# Side-chain substitutions in a minibinder against a BrnT family toxin

The starting design was a largely helical minibinder of 91 residues, modeled against a bacterial toxin of the BrnT family. Every structure and binding effect described here was computed, not measured.

Target sequence: MQLYEVIWKDRFIDKIEAKHGVSTDEVEEILFSKPHVRRAQKGHVRGEDLYAAYGRTGGGRYLIVFFIRKEQAAALPISTRDMTDSERKVYERQAEAG

Starting design: MIRASDFASVPSSVRIRSKEDLARHFQALIDAAKRNGPSPEDLAELERVEREAAEAEREASSAEDFFLYLIAIFDDDAFLQVFYSSVNIVQ

The binder's third helix and the following loop lay along a basic, helical stretch of the target comprising R11, F12, K15, K19 and H20. Its fourth helix rested on target strand residues, including Q41, L50, F66, I68 and I78, and its final strand ran beside target loop residues H44 and V45.

## 1. I to L at position 71

In the binder's third helix, I71 packed against target F12 and I78 and made a backbone hydrogen bond to target K15. The predicted consequence of the substitution was strengthened binding, and this variant became the running best.

Leucine kept the F12 contact and the hydrogen bond, though not the I78 contact. Moving the branch away from the backbone generally suits a helix, which may explain the gain.

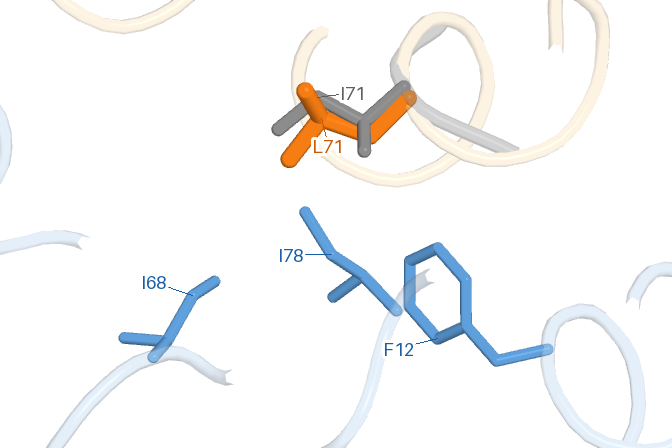
I to L at position 71, with the old side chain in gray, the new one in orange, and target F12, I68 and I78 in blue. The close-ups each come from a single predicted structure, whose polar contacts are dashed; the text goes by what most predictions agree on, which may be fewer bonds.

## 2. Q to K at position 81

Binder Q81, in the fourth helix, lay against target Q41 and hydrogen-bonded to it. Predicted affinity after the substitution was essentially unchanged, so glutamine stayed.

Lysine still touched Q41, but the hydrogen bonds to it from binder positions 81 and 85 were lost. A salt bridge gained between binder E59 and target R11 may have compensated.

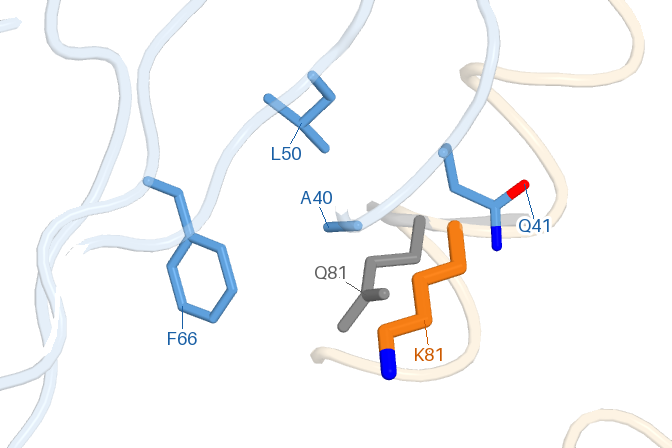
Q to K at position 81, with target A40, Q41, L50 and F66.

## 3. F to I at position 74

Binder F74, in the loop after the third helix, only grazed target K15. With isoleucine in place, modeled binding was far stronger than for the running best, and the substitution was carried forward.

I74 made a backbone hydrogen bond to K15. Target K19 exchanged its salt bridge with binder E45 for one with binder D75, which lost its contacts with target K15 and H20. The gain plausibly came from the way the loop settled, since the isoleucine side chain made no evident target contact.

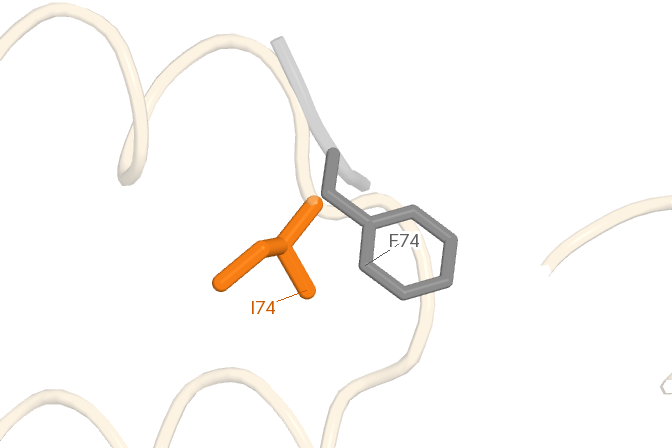
F to I at position 74, with no target residue near enough to be drawn.

## 4. A to Y at position 72

In the binder's third helix, A72 sat against target R11 and F12. Bearing tyrosine there, the binder was predicted to bind far less strongly, and the variant was set aside.

Y72 kept R11, reached target K15 and made a backbone hydrogen bond to target K19, but lost F12. The ring was probably too large for the space the methyl group had filled.

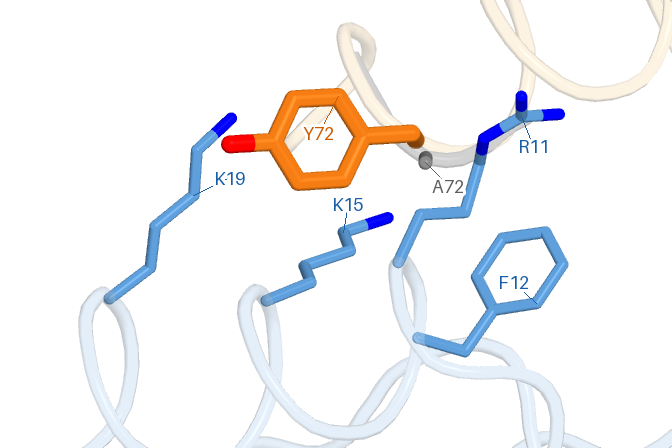
A to Y at position 72, with target R11, F12, K15 and K19.

## 5. A to T at position 72

Threonine next replaced the same alanine beside target R11 and F12. The modeled complex suggested that this loosened binding, so alanine remained.

T72 held both contacts and added a backbone hydrogen bond to target K19, so the contacts alone did not explain the loss. Extra bulk and threonine's poorer fit to a helix were possible causes.

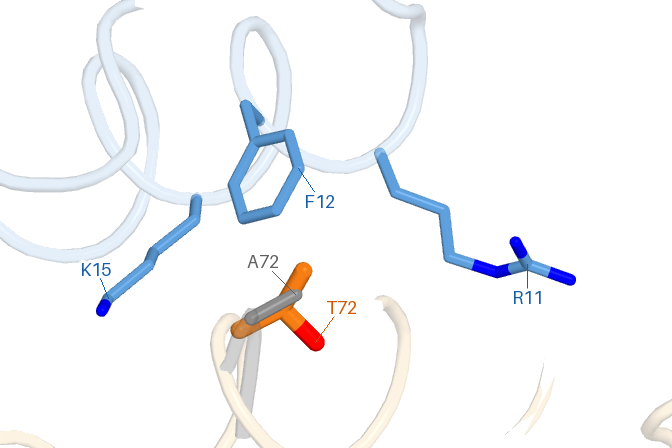
A to T at position 72, with target R11, F12 and K15.

## 6. Q to N at position 81

In the running best, binder Q81 rested on target Q41. The computed consequence of shortening it to asparagine was weakened binding, and the substitution was dropped.

N81 still touched Q41, while binder S85 lost its hydrogen bond there. The lysine variant had lost that bond without penalty, so side-chain length or asparagine's low helix propensity seemed a likelier cause.

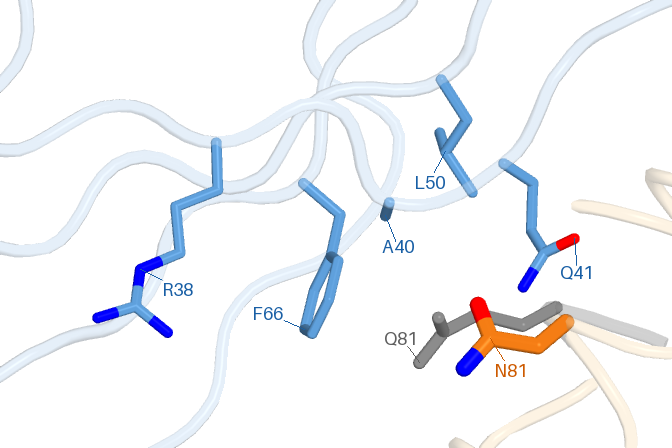
Q to N at position 81, with target R38, A40, Q41, L50 and F66.

## 7. D to Q at position 75

Binder loop residue D75 lay against target K19 and formed a salt bridge with it. Predicted affinity after the substitution was sharply reduced, and aspartate was retained.

Q75 touched target F66 instead, and the binder shifted, breaking contacts that included binder L71 with target F12. A short, acidic side chain apparently helped to hold the loop beside the target's basic stretch.

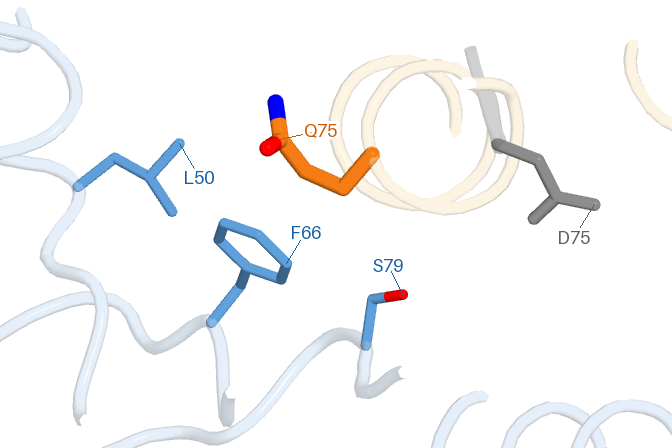
D to Q at position 75, with the old binder laid onto the new pose beside target L50, F66 and S79.

## 8. R to Q at position 48

From the binder's second helix, R48 placed a positive charge near that of target K19. With glutamine in place, predicted binding was about the same as for the running best, which was kept.

Q48 had no lasting target contact, and binder D75 gained a hydrogen bond to target H20. The repulsion had presumably cost little, perhaps because both side chains were flexible.

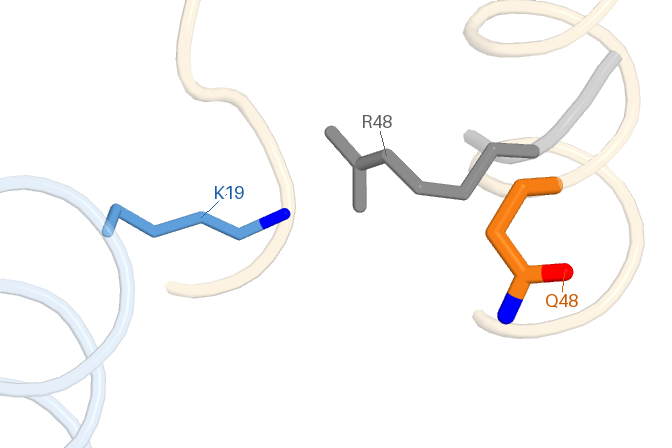
R to Q at position 48, with target K19.

## 9. Y to R at position 84

In the binder's fourth helix, Y84 nestled among target G43, D49, L50 and I68 and hydrogen-bonded to the backbone of target E48. Bearing arginine instead, the binder was expected to bind much less strongly, and tyrosine stayed.

The variant could not be placed reliably on the target, leaving its contacts unknown. Arginine probably could not replace a ring that supplied both broad packing and a well-placed hydroxyl.

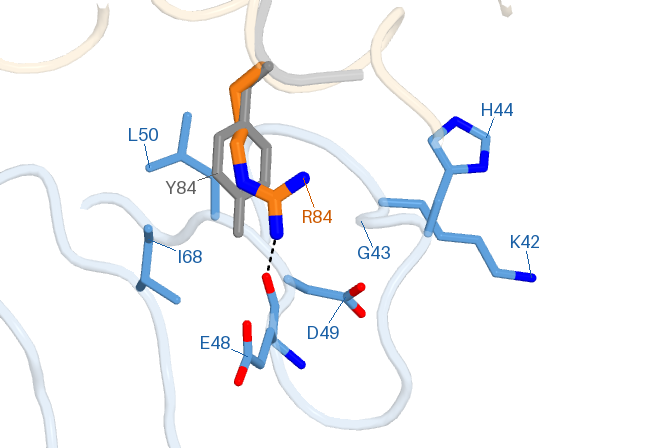
Y to R at position 84, with target residues including G43, E48, D49, L50 and I68.

## 10. Y to A at position 69

Binder Y69, in the third helix, leaned on target R11. The modeled complex suggested that alanine tightened binding, and this variant became the running best.

A69 scarcely reached R11, but neighboring binder L68 now packed against it. Removing the ring may have let the arginine settle more comfortably along the helix.

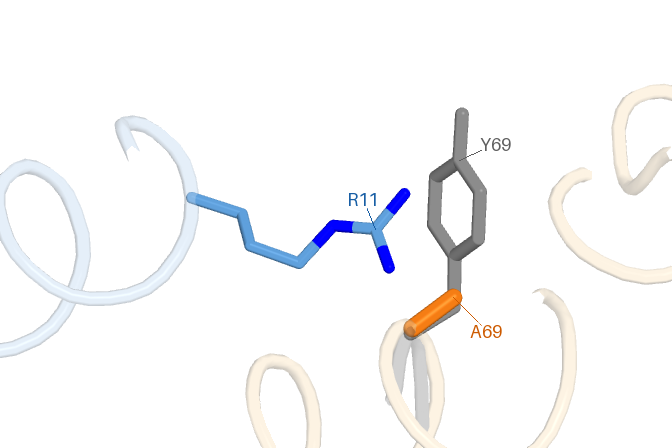
Y to A at position 69, with target R11.

## 11. E to V at position 64

Early in the binder's third helix, E64 touched target R46 and formed a salt bridge with it. The predicted consequence of introducing valine was preserved binding, and the running best stood.

V64 made no persistent contact, and binder D65, F67 and L71 each lost an interaction with the target. Why these losses cost so little was unclear, but the salt bridge appeared dispensable.

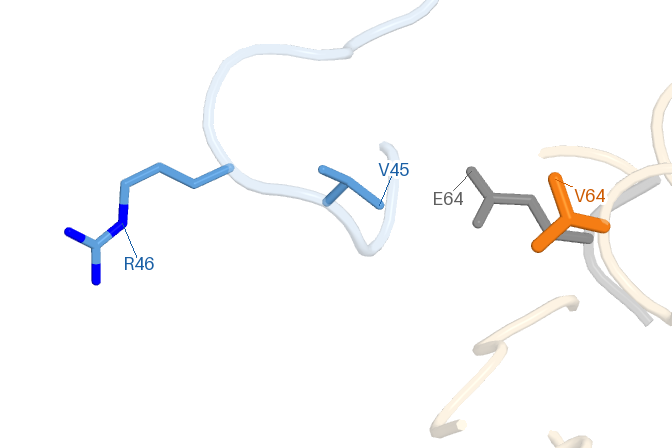
E to V at position 64, with target V45 and R46.

## 12. D to M at position 77

Binder D77, in the fourth helix, touched target F66 and R81, pairing with the arginine's charge. Computed affinity after the substitution was about the same, and methionine was not adopted.

M77 kept only F66. Several third-helix contacts also lapsed, while binder S13 gained a hydrogen bond to target H44. Nonpolar packing against F66 may have offset the lost charge pair.

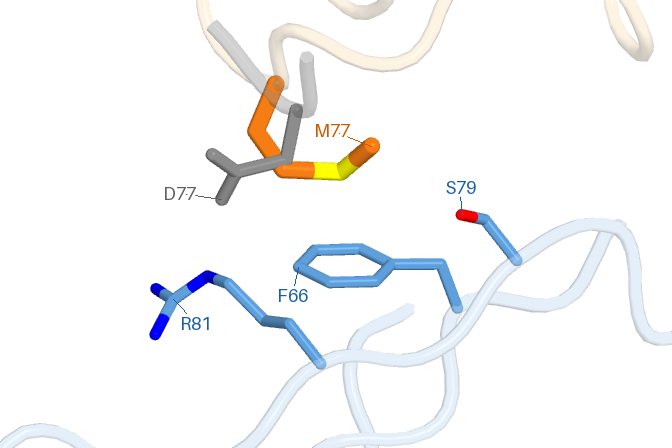
D to M at position 77, with target F66, S79 and R81.

## 13. S to N at position 13

Binder loop residue S13 just brushed target H44. With asparagine in place, modeled binding roughly matched that of the running best, so serine remained.

N13 packed against H44, but this seemingly peripheral contact brought no clear benefit.

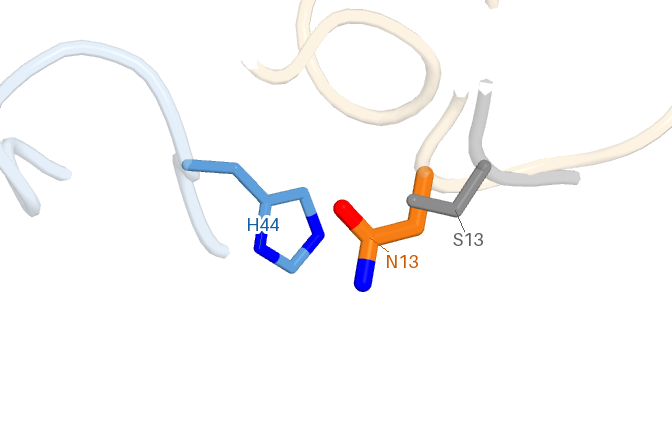
S to N at position 13, with target H44.

## 14. A to Y at position 72, with A69 present

Tyrosine was tried again at binder position 72, where alanine still touched target R11 and F12. Bearing this substitution, the binder was predicted to bind less strongly, and the variant was discarded.

Y72 lay against target R11, K15 and K19, with a backbone hydrogen bond to K19, but again lost F12. Binder L68 also stopped packing against target K9 and R11. All the variants at this position were consistent with a space suited to a very small residue.

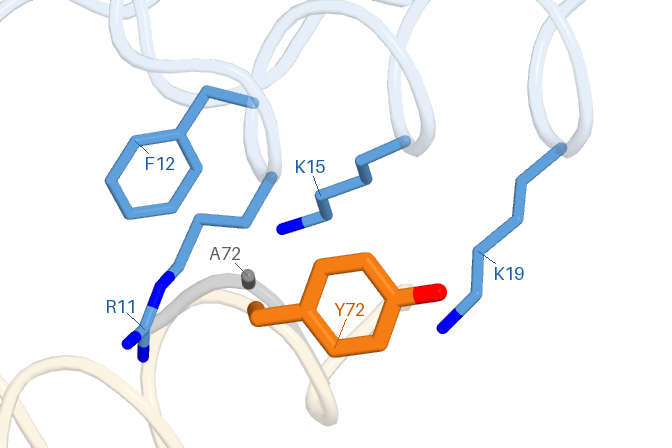
A to Y at position 72, shown with target R11, F12, K15 and K19.

## 15. E to W at position 64

Tryptophan replaced binder E64, the salt-bridge partner of target R46. The modeled complex suggested that this greatly loosened binding, so glutamate was kept.

W64 made only glancing contact with target E48. Binder D65 lost its backbone hydrogen bond to target R11, and binder V87 came away from target V45. Because valine had given up the salt bridge without penalty, the bulk of the indole was the likelier cause.

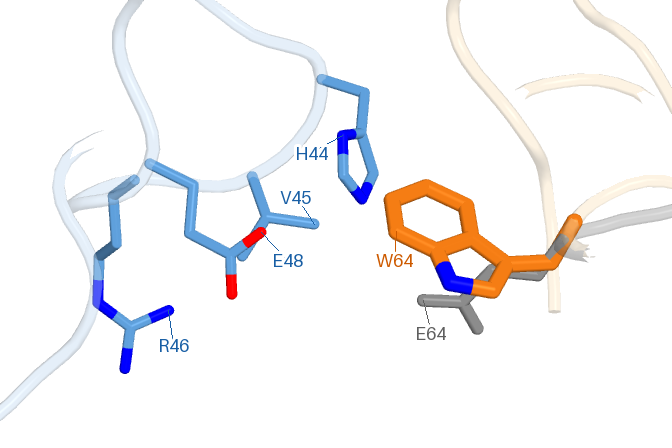
E to W at position 64, with target H44, V45, R46 and E48.

## 16. D to N at position 6

Binder D6 lay in a loop with no stable target contact. The computed consequence of the substitution was preserved binding, and it was not carried forward.

N6 likewise found no partner, suggesting that this charge mattered little to recognition.

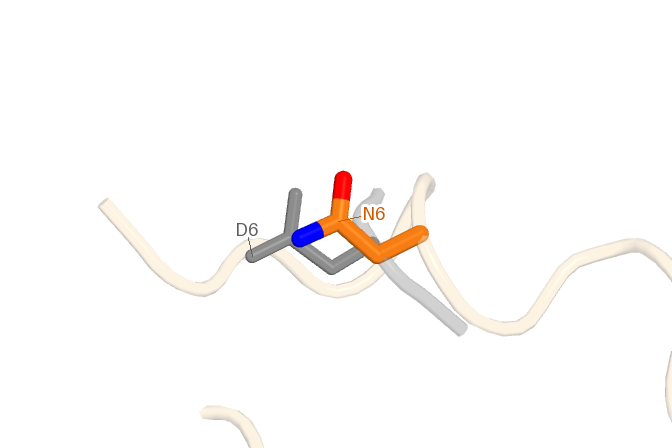
D to N at position 6, with no target residue near enough to be drawn.

## 17. D to Y at position 75

In the running best, binder D75 touched target K19 and hydrogen-bonded to target H20. Predicted affinity after the substitution was greatly reduced, and aspartate stayed.

The binder adopted a different pose, with Y75 against target A40, L50 and F66 and hydrogen-bonded to target Q41. As with glutamine, new contacts apparently could not make up for displacing the loop from K19.

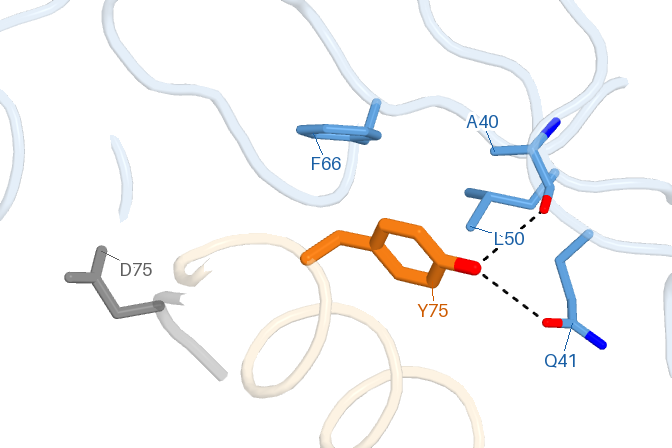
D to Y at position 75, with the old binder laid onto the new pose beside target A40, Q41, L50 and F66.

## The final design and what the target favors

The best design overall carried Y to A at position 69, I to L at position 71 and F to I at position 74. It was predicted to bind far more strongly than the starting design, and its interface was modeled with confidence.

Final design: MIRASDFASVPSSVRIRSKEDLARHFQALIDAAKRNGPSPEDLAELERVEREAAEAEREASSAEDFFLALLAIIDDDAFLQVFYSSVNIVQ

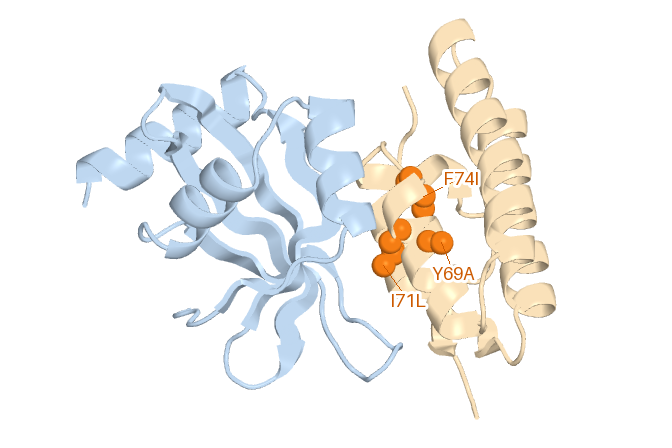
The final complex, with the target in pale blue, the binder in pale orange and the side chains that differ from the start as orange spheres.

The predictions favored a binder anchored by tyrosine at position 84, packed against target L50, I68 and the adjacent loop, and by aspartate at position 75, beside target K19 and H20. Around target R11 and F12 they favored aliphatic side chains, with leucine at position 71 and alanine at positions 69 and 72, accompanied by the unvaried binder L68. Isoleucine was much preferred to phenylalanine at loop position 74, and glutamine or lysine to the shorter asparagine at position 81.

The salt bridges from binder positions 64 and 77 could each be given up, and the substitutions at positions 6, 13 and 48 made little predicted difference. The changes to avoid, by these predictions, were enlarging binder A72, placing tryptophan at position 64, and replacing binder D75 or Y84.